# A nanobody against ribosomal protein bS20

The target is bS20, a bacterial protein of the small ribosomal subunit. The site is a largely helical surface, rich in arginine and lysine, with nonpolar side chains among them. The binder is a 124-residue nanobody, and both chains are numbered sequentially. Every structure and effect here is a computed prediction, and no binding was measured.

Target sequence: MANIKSAKKRINQTNRRSEINKSRRSQIRSGIKNLHSLILNKKKEESRKKFLSIESALSKAVSKGIFKKNTASRVISRLSGKLKKISQ

Starting nanobody: DVQLVESGGGLVQPGGSLRLSCAYSGSFSRPEESDWYRQAPGKERELVAGISNYEILGADSTNYADSVKGRFTISRDSAKNTVYLQMNSLKPEDTAVYYCNAYLRAGGRYGDYWGQGTQVTVSS

Structure prediction before any mutation:
């Protein structure tokens, strides 16, 4: 039946998109965890480079509708504040 | 408004354990970050452990300074509005005032909120 075939196709497309979005969130989560580790261990230059990478990834995630802009802005603001507090 | 109150500090022998608590009270949103800092006499305040849960992370993520990894564990109990720092295998260099810090919304905006600190002294 046409309805059964269309439902199977729609389910497969939804599953693929869900997997892509899960991968994007996981990459961002891993990056933020890595940045926290760099900050905690006072790796100032490595932290700055990683922060810029995360800022770009969050901006892309917002434009793709994965995360809210205000949430991404709060994450960026919090991480930037911690980065500035690295002594030296 | 929101208040953070640390407890559980004290005097302990090297190799001993302490569990610090940071209780949140008042009107506030779910904390997006909860951190423990410490400040030894004559030194700058340093971040030792953090727990974060942003919408994009999905689950709590913990991080530790290398000097405390394997010895300290940060955790939280959201039902009790409390964050813990379990400190095992304590060393004299862990002697400091420990401060909890949270990033959360209170009074209509997001900001950093601090406790007043609890003393931890590791000495024979």

Each variant mutates the working design, the best binder so far, and is compared with it.

## CDR2 and CDR3

The first variant combines L57V and Y110N. Binder Leu57 rests against target Arg29 and Ile32, with a backbone hydrogen bond to Arg29, while Tyr110 lies against target Arg74. Against the working design, the pair is predicted to leave the nanobody a poorer binder. No reliable pose emerges. Both replacements are smaller, so lost packing is plausible, but their effects cannot be separated.

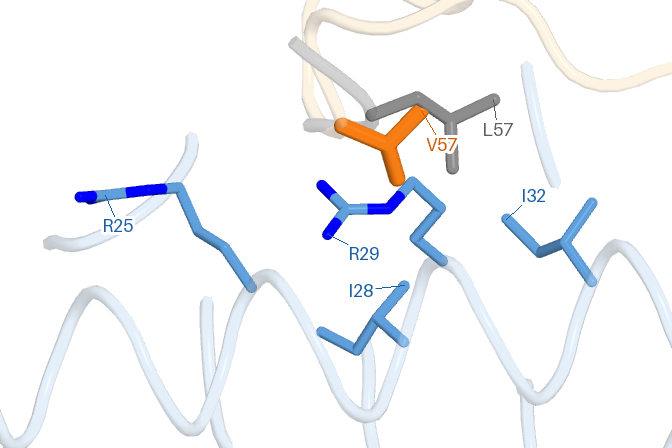
L57V near target Arg25, Ile28, Arg29 and Ile32, with the old side chain gray, the new one orange and target residues blue, as in all close-ups. The close-ups each come from a single predicted structure, whose polar contacts are dashed; some don't hold up in repeat predictions, and the text doesn't count them.

L57Y alone replaces the same leucine beside target Arg29 and Ile32. Here the mutation sharply lowers predicted binding, and the binder's placement becomes uncertain. Tyrosine's polar hydroxyl may be hard to accommodate in this partly nonpolar spot.

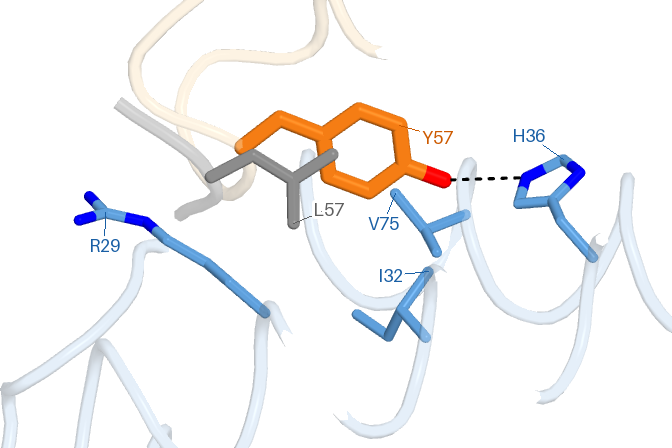
L57Y with target Arg29, Ile32, His36 and Val75.

Y103R and D112N alter two CDR3 partners of target Arg78: Tyr103 packs against it and Asp112 forms a salt bridge. The thing to know about this pair is that it weakens the modelled interaction. There is no dependable pose, but adding a positive charge and removing a negative one probably suits this basic surface poorly.

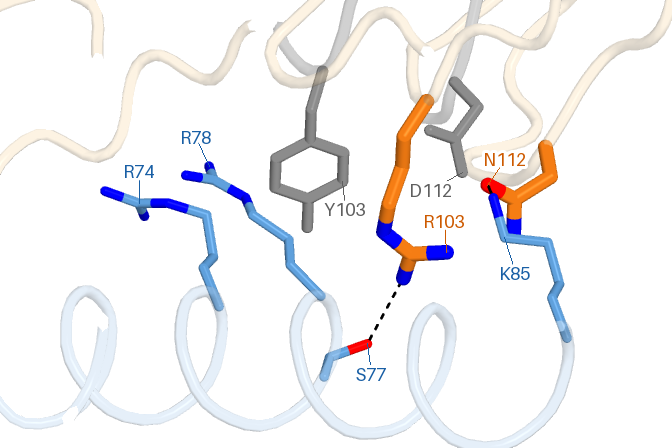
Y103R and D112N with target Arg74, Ser77, Arg78 and Lys85.

## The acidic residues of CDR1

D35E lengthens an acid that forms salt bridges with target Arg78 and Lys82. The mutation is predicted to leave the binder about as good as before, and it is not kept. Glu35 makes both bridges, suggesting that charge matters more than length here. In the framework, Glu46 loses its bridge to target Lys42, and Asn63 its contact with target Leu40.

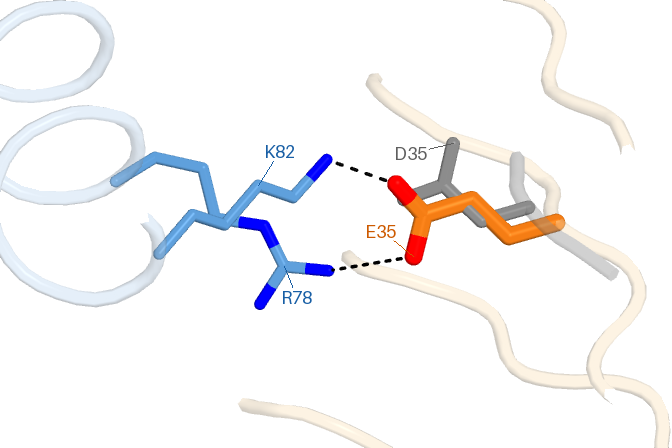
D35E with target Arg78 and Lys82.

E33R reverses the charge of binder Glu33, which hydrogen-bonds to target His36, lies against Arg78 and bridges to both Arg78 and Lys82. Here computed binding drops steeply, and no trustworthy pose remains. Repulsion likely replaces the attraction to two positive side chains.

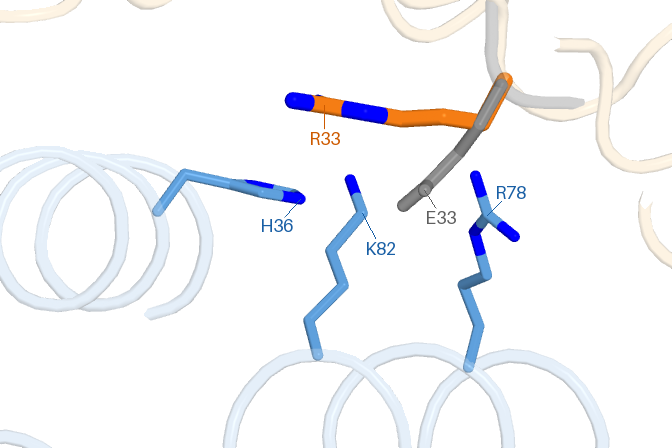
E33R laid onto the earlier design's pose, with target His36, Arg78 and Lys82.

E33Q neutralizes that same glutamate, while D112E lengthens the CDR3 acid paired with target Arg78. The combination weakens the predicted interaction, again without a clear pose. Glutamine cannot form salt bridges, which fits a need for negative charge at position 33, although D112E may contribute.

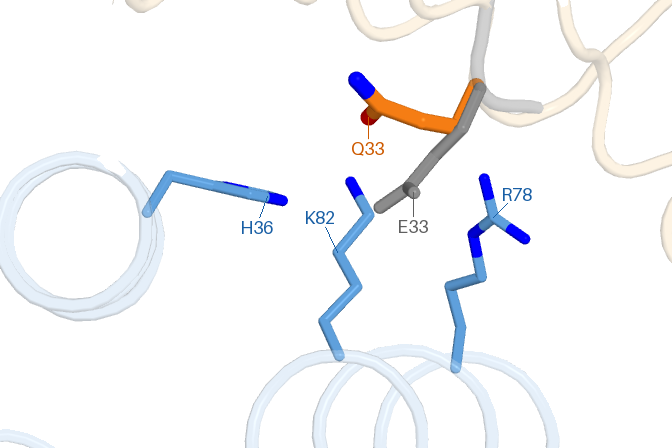
E33Q laid onto the earlier design's pose, with target His36, Arg78 and Lys82.

## The loops facing target Arg29, Arg74 and Arg78

S52N changes a CDR2 serine that only grazes target His36, and Y103W enlarges the ring against target Arg78. Together they are predicted to make a poorer binder. With the pose unresolved, no contacts explain the loss, and either mutation could be responsible.

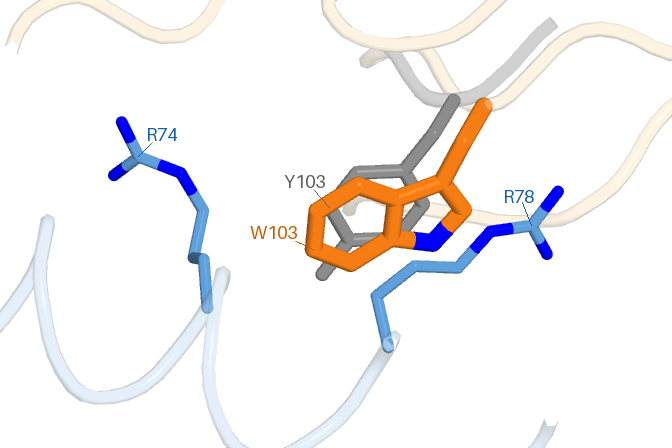
Y103W with target Arg74 and Arg78.

E32D shortens the CDR1 acid bridged to target Arg74, and L57F puts a ring in place of the leucine against target Arg29 and Ile32. Here the pair raises predicted binding and enters the working design. Asp32 and Phe57 keep their predecessors' contacts, so the source of the gain is unclear. Phenylalanine may offer more nonpolar surface without the cost of tyrosine's hydroxyl.

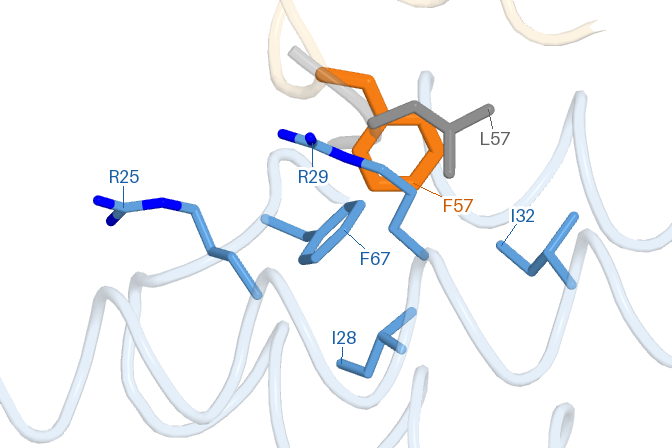
L57F with target Arg25, Ile28, Arg29, Ile32 and Phe67.

Y103S and Y110F change both interface tyrosines of CDR3. Tyr103 lies against target Arg78, while Tyr110 now hydrogen-bonds to target Arg74 as well as packing there. This pair greatly weakens the modelled interaction. Ser103 and Phe110 still touch the same arginines, but the hydrogen bond is gone and binder Arg105 comes close to target Arg74. Reduced packing and like-charge repulsion may both contribute.

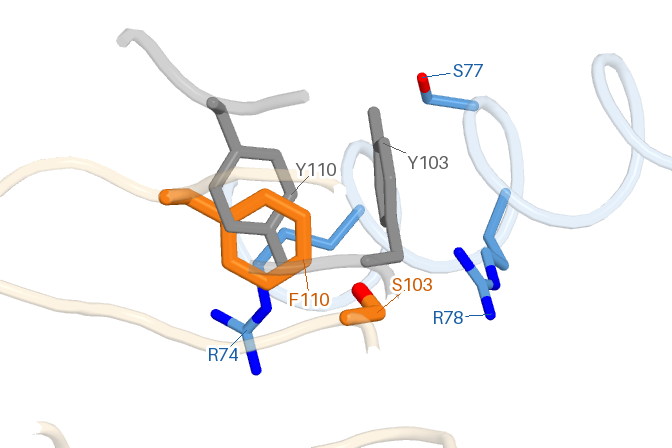
Y103S and Y110F with target Arg74, Ser77 and Arg78.

Y54P replaces the CDR2 ring against target Val75, and Y103W again enlarges the one against target Arg78. The predicted result is a far poorer binder with no settled pose. Proline removes a large side chain and restricts the backbone, so it might distort CDR2, but its effect is not isolated.

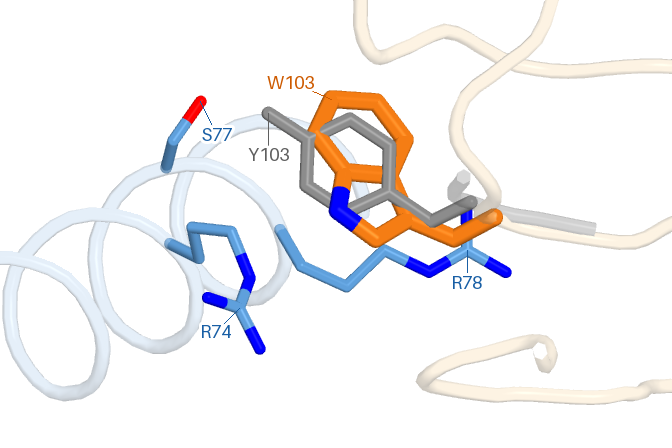
Y103W with target Arg74, Ser77 and Arg78.

Y103D alone swaps the ring beside target Arg78 for an acid. Here modelled binding falls sharply. Asp103 touches Arg78 without forming a salt bridge, and binder Asp35 and Asn101 lose their bonds to that arginine. Phe57 also loses its backbone bond to target Arg29. New contacts, from Tyr54 to target Arg78 and from Asn101 and Trp114 to target Lys85, evidently do not compensate. The position seems to need a broad ring more than an opposite charge.

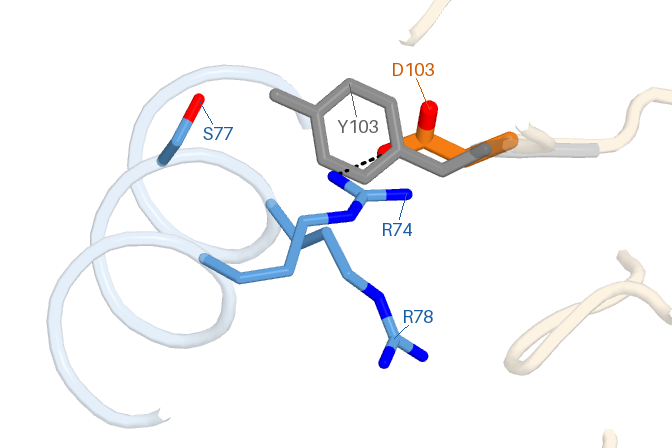
Y103D with target Arg74, Ser77 and Arg78.

Y110H replaces the tyrosine that packs against and hydrogen-bonds to target Arg74. The mutation strengthens the predicted interaction and is carried forward. His110 keeps only the packing, but Tyr103 now also lies against Arg74 and hydrogen-bonds to its backbone. The smaller ring may let Tyr103 settle closer to the helix.

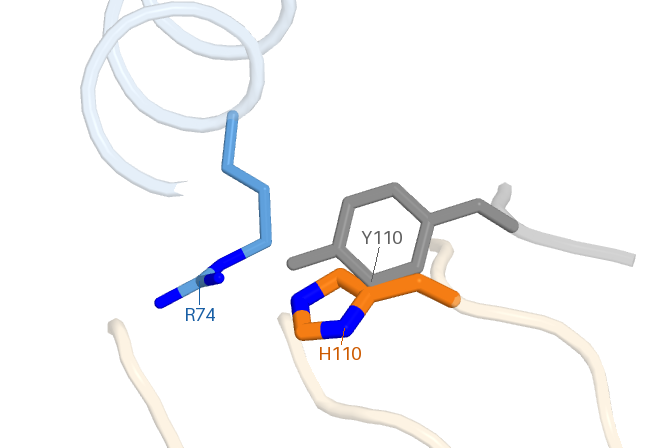
Y110H with target Arg74.

S52N returns, still at the fringe of target His36, this time with Y103Q, which removes the ring touching target Arg74 and Arg78. The pair is predicted to make a much poorer binder. Asn52 remains peripheral, and Gln103 touches only Arg78, losing the backbone bond to Arg74. Binder Glu33 and Asp35 lose their bridges to Arg78, although Asp32 gains one. The ring may help organize this charged network, but S52N could share the blame.

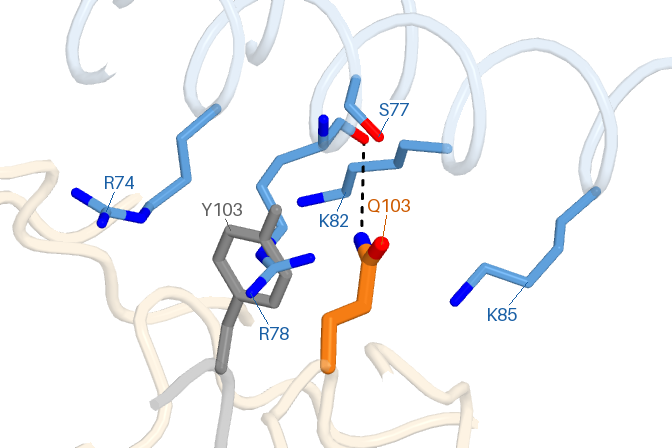
Y103Q with target Arg74, Ser77, Arg78, Lys82 and Lys85.

Y54P and F57Y alter two CDR2 rings: Tyr54 now rests on target Arg74 and Val75, and Phe57 on target Arg29 and Ile32. Here predicted binding drops a long way. Pro54 makes no lasting contact, and Tyr57 shifts to target Ile32, His36 and Val75. Binder Ile56 leaves target Phe67 and gains a backbone bond to Arg29, while Tyr103 loses its bond to target Arg74. The loop appears to be displaced, perhaps by both mutations.

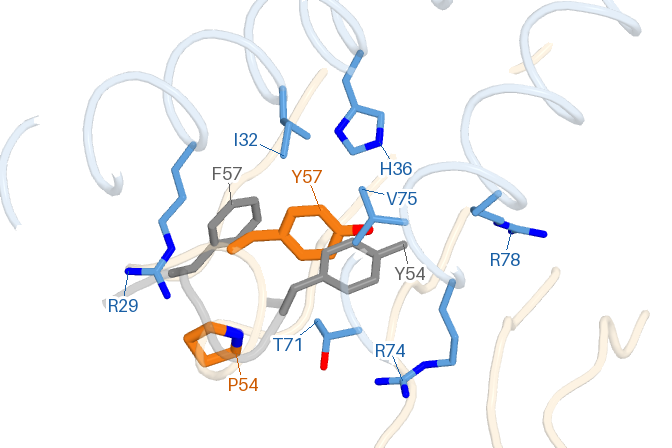
F57Y and Y54P with target Arg29, Ile32, His36, Thr71, Arg74, Val75 and Arg78.

## CDR2 and the basic patch

I56E changes an isoleucine that now touches only target Phe67. With it comes Y103W, at the tyrosine that lies against target Arg74 and Arg78 and bonds to the Arg74 backbone. The pair strengthens the computed interaction and joins the working design.

Glu56 packs against target Phe67, Lys68 and Thr71, hydrogen-bonding to the Lys68 backbone and to Thr71. Trp103 keeps the tyrosine's contacts and adds target Ser77. Phe57 reaches target Ile28, while Asp112 loses its bridge to target Arg78. New polar anchors and a wider ring could both help. Y103W also appeared in two poorer variants, so its value may depend on the accompanying mutations.

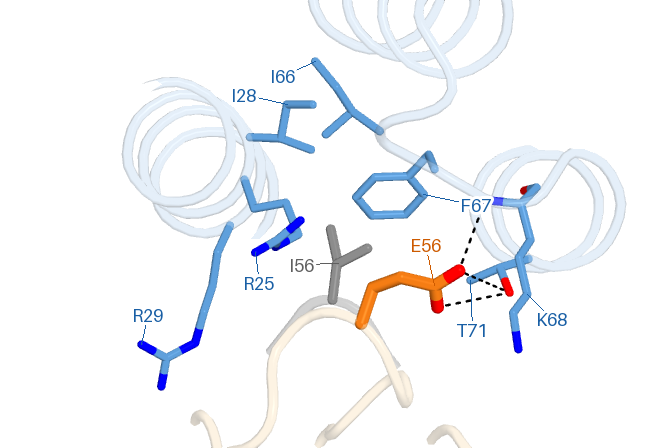
I56E with target Arg25, Ile28, Arg29, Ile66, Phe67, Lys68 and Thr71.

D35N neutralizes the acid bridged to target Arg78 and Lys82, and H110Y restores tyrosine against target Arg74. The combination is predicted to leave a poorer binder. Asn35 only brushes Arg78, while Tyr110 keeps the packing. Binder Glu33 and Glu46 lose their bonds to target His36 and Lys42, though Tyr54 picks up His36 and Asp112 regains Arg78. The missing charge and the reversal of a favorable mutation probably both count.

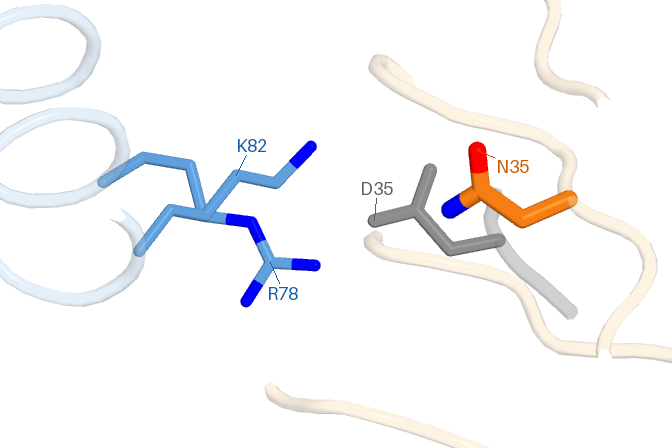
D35N with target Arg78 and Lys82.

E56Y replaces the glutamate that packs against target Phe67, Lys68 and Thr71 and hydrogen-bonds to the latter two. Here predicted binding holds about steady, and the working design stays as it is. Tyr56 touches Phe67 and Lys68 without either bond. Ring packing, a new Ala59 backbone bond to target Arg29 and a restored Asp112 bridge to target Arg78 may offset the loss.

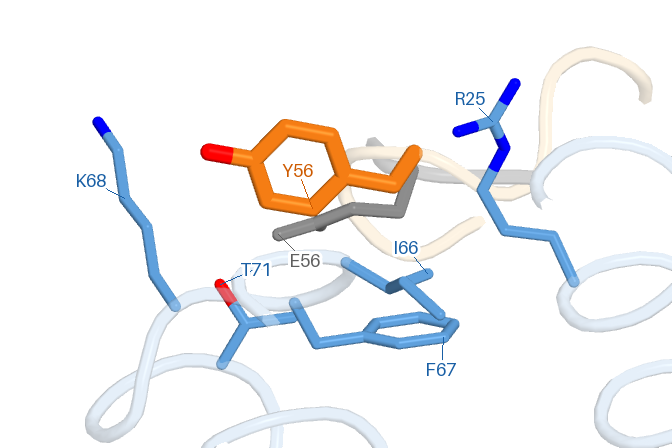
E56Y with target Arg25, Ile66, Phe67, Lys68 and Thr71.

## The whole interface

The best design carries E32D, I56E, L57F, Y103W and Y110H. It is predicted to bind far better than the start, and its interface is modelled with confidence.

Final nanobody: DVQLVESGGGLVQPGGSLRLSCAYSGSFSRPDESDWYRQAPGKERELVAGISNYEEFGADSTNYADSVKGRFTISRDSAKNTVYLQMNSLKPEDTAVYYCNAWLRAGGRHGDYWGQGTQVTVSS

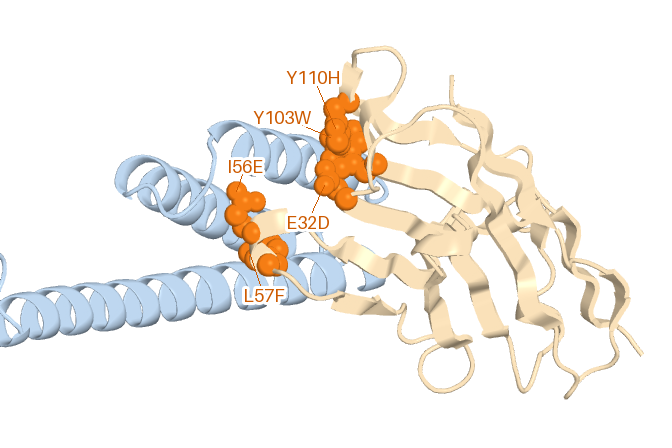
The final complex, with the target pale blue, the binder pale orange and side chains that differ from the start as orange spheres.

The predictions favor acids facing the target's basic patch: Glu33 and either acid at position 35 for target Arg78 and Lys82, with Asp32 pairing with target Arg74. Framework residues Glu46, Leu47, Asn63 and Asp66 extend the interface along target Leu40, Asn41 and Lys42, though none is varied here.

They also favor rings against the arginines and nearby nonpolar residues. Position 103 suits tyrosine or, alongside Glu56, tryptophan, spanning target Arg74 and Arg78. Histidine outperforms tyrosine at 110. Tyr54 covers target Val75, and Phe57 covers target Ile28, Arg29, Ile32 and Phe67. Position 56 accepts glutamate or tyrosine beside target Phe67 and Lys68.

The clearest mutations to avoid, each unfavorable alone in the predictions, are arginine at 33, tyrosine at 57 and aspartate at 103. Evidence from pairs also argues against neutralizing 33 or 35, asparagine at 52, proline at 54 and nonaromatic side chains at 103. Even on this positively charged target, an acid is not a safe substitute for a well-placed ring.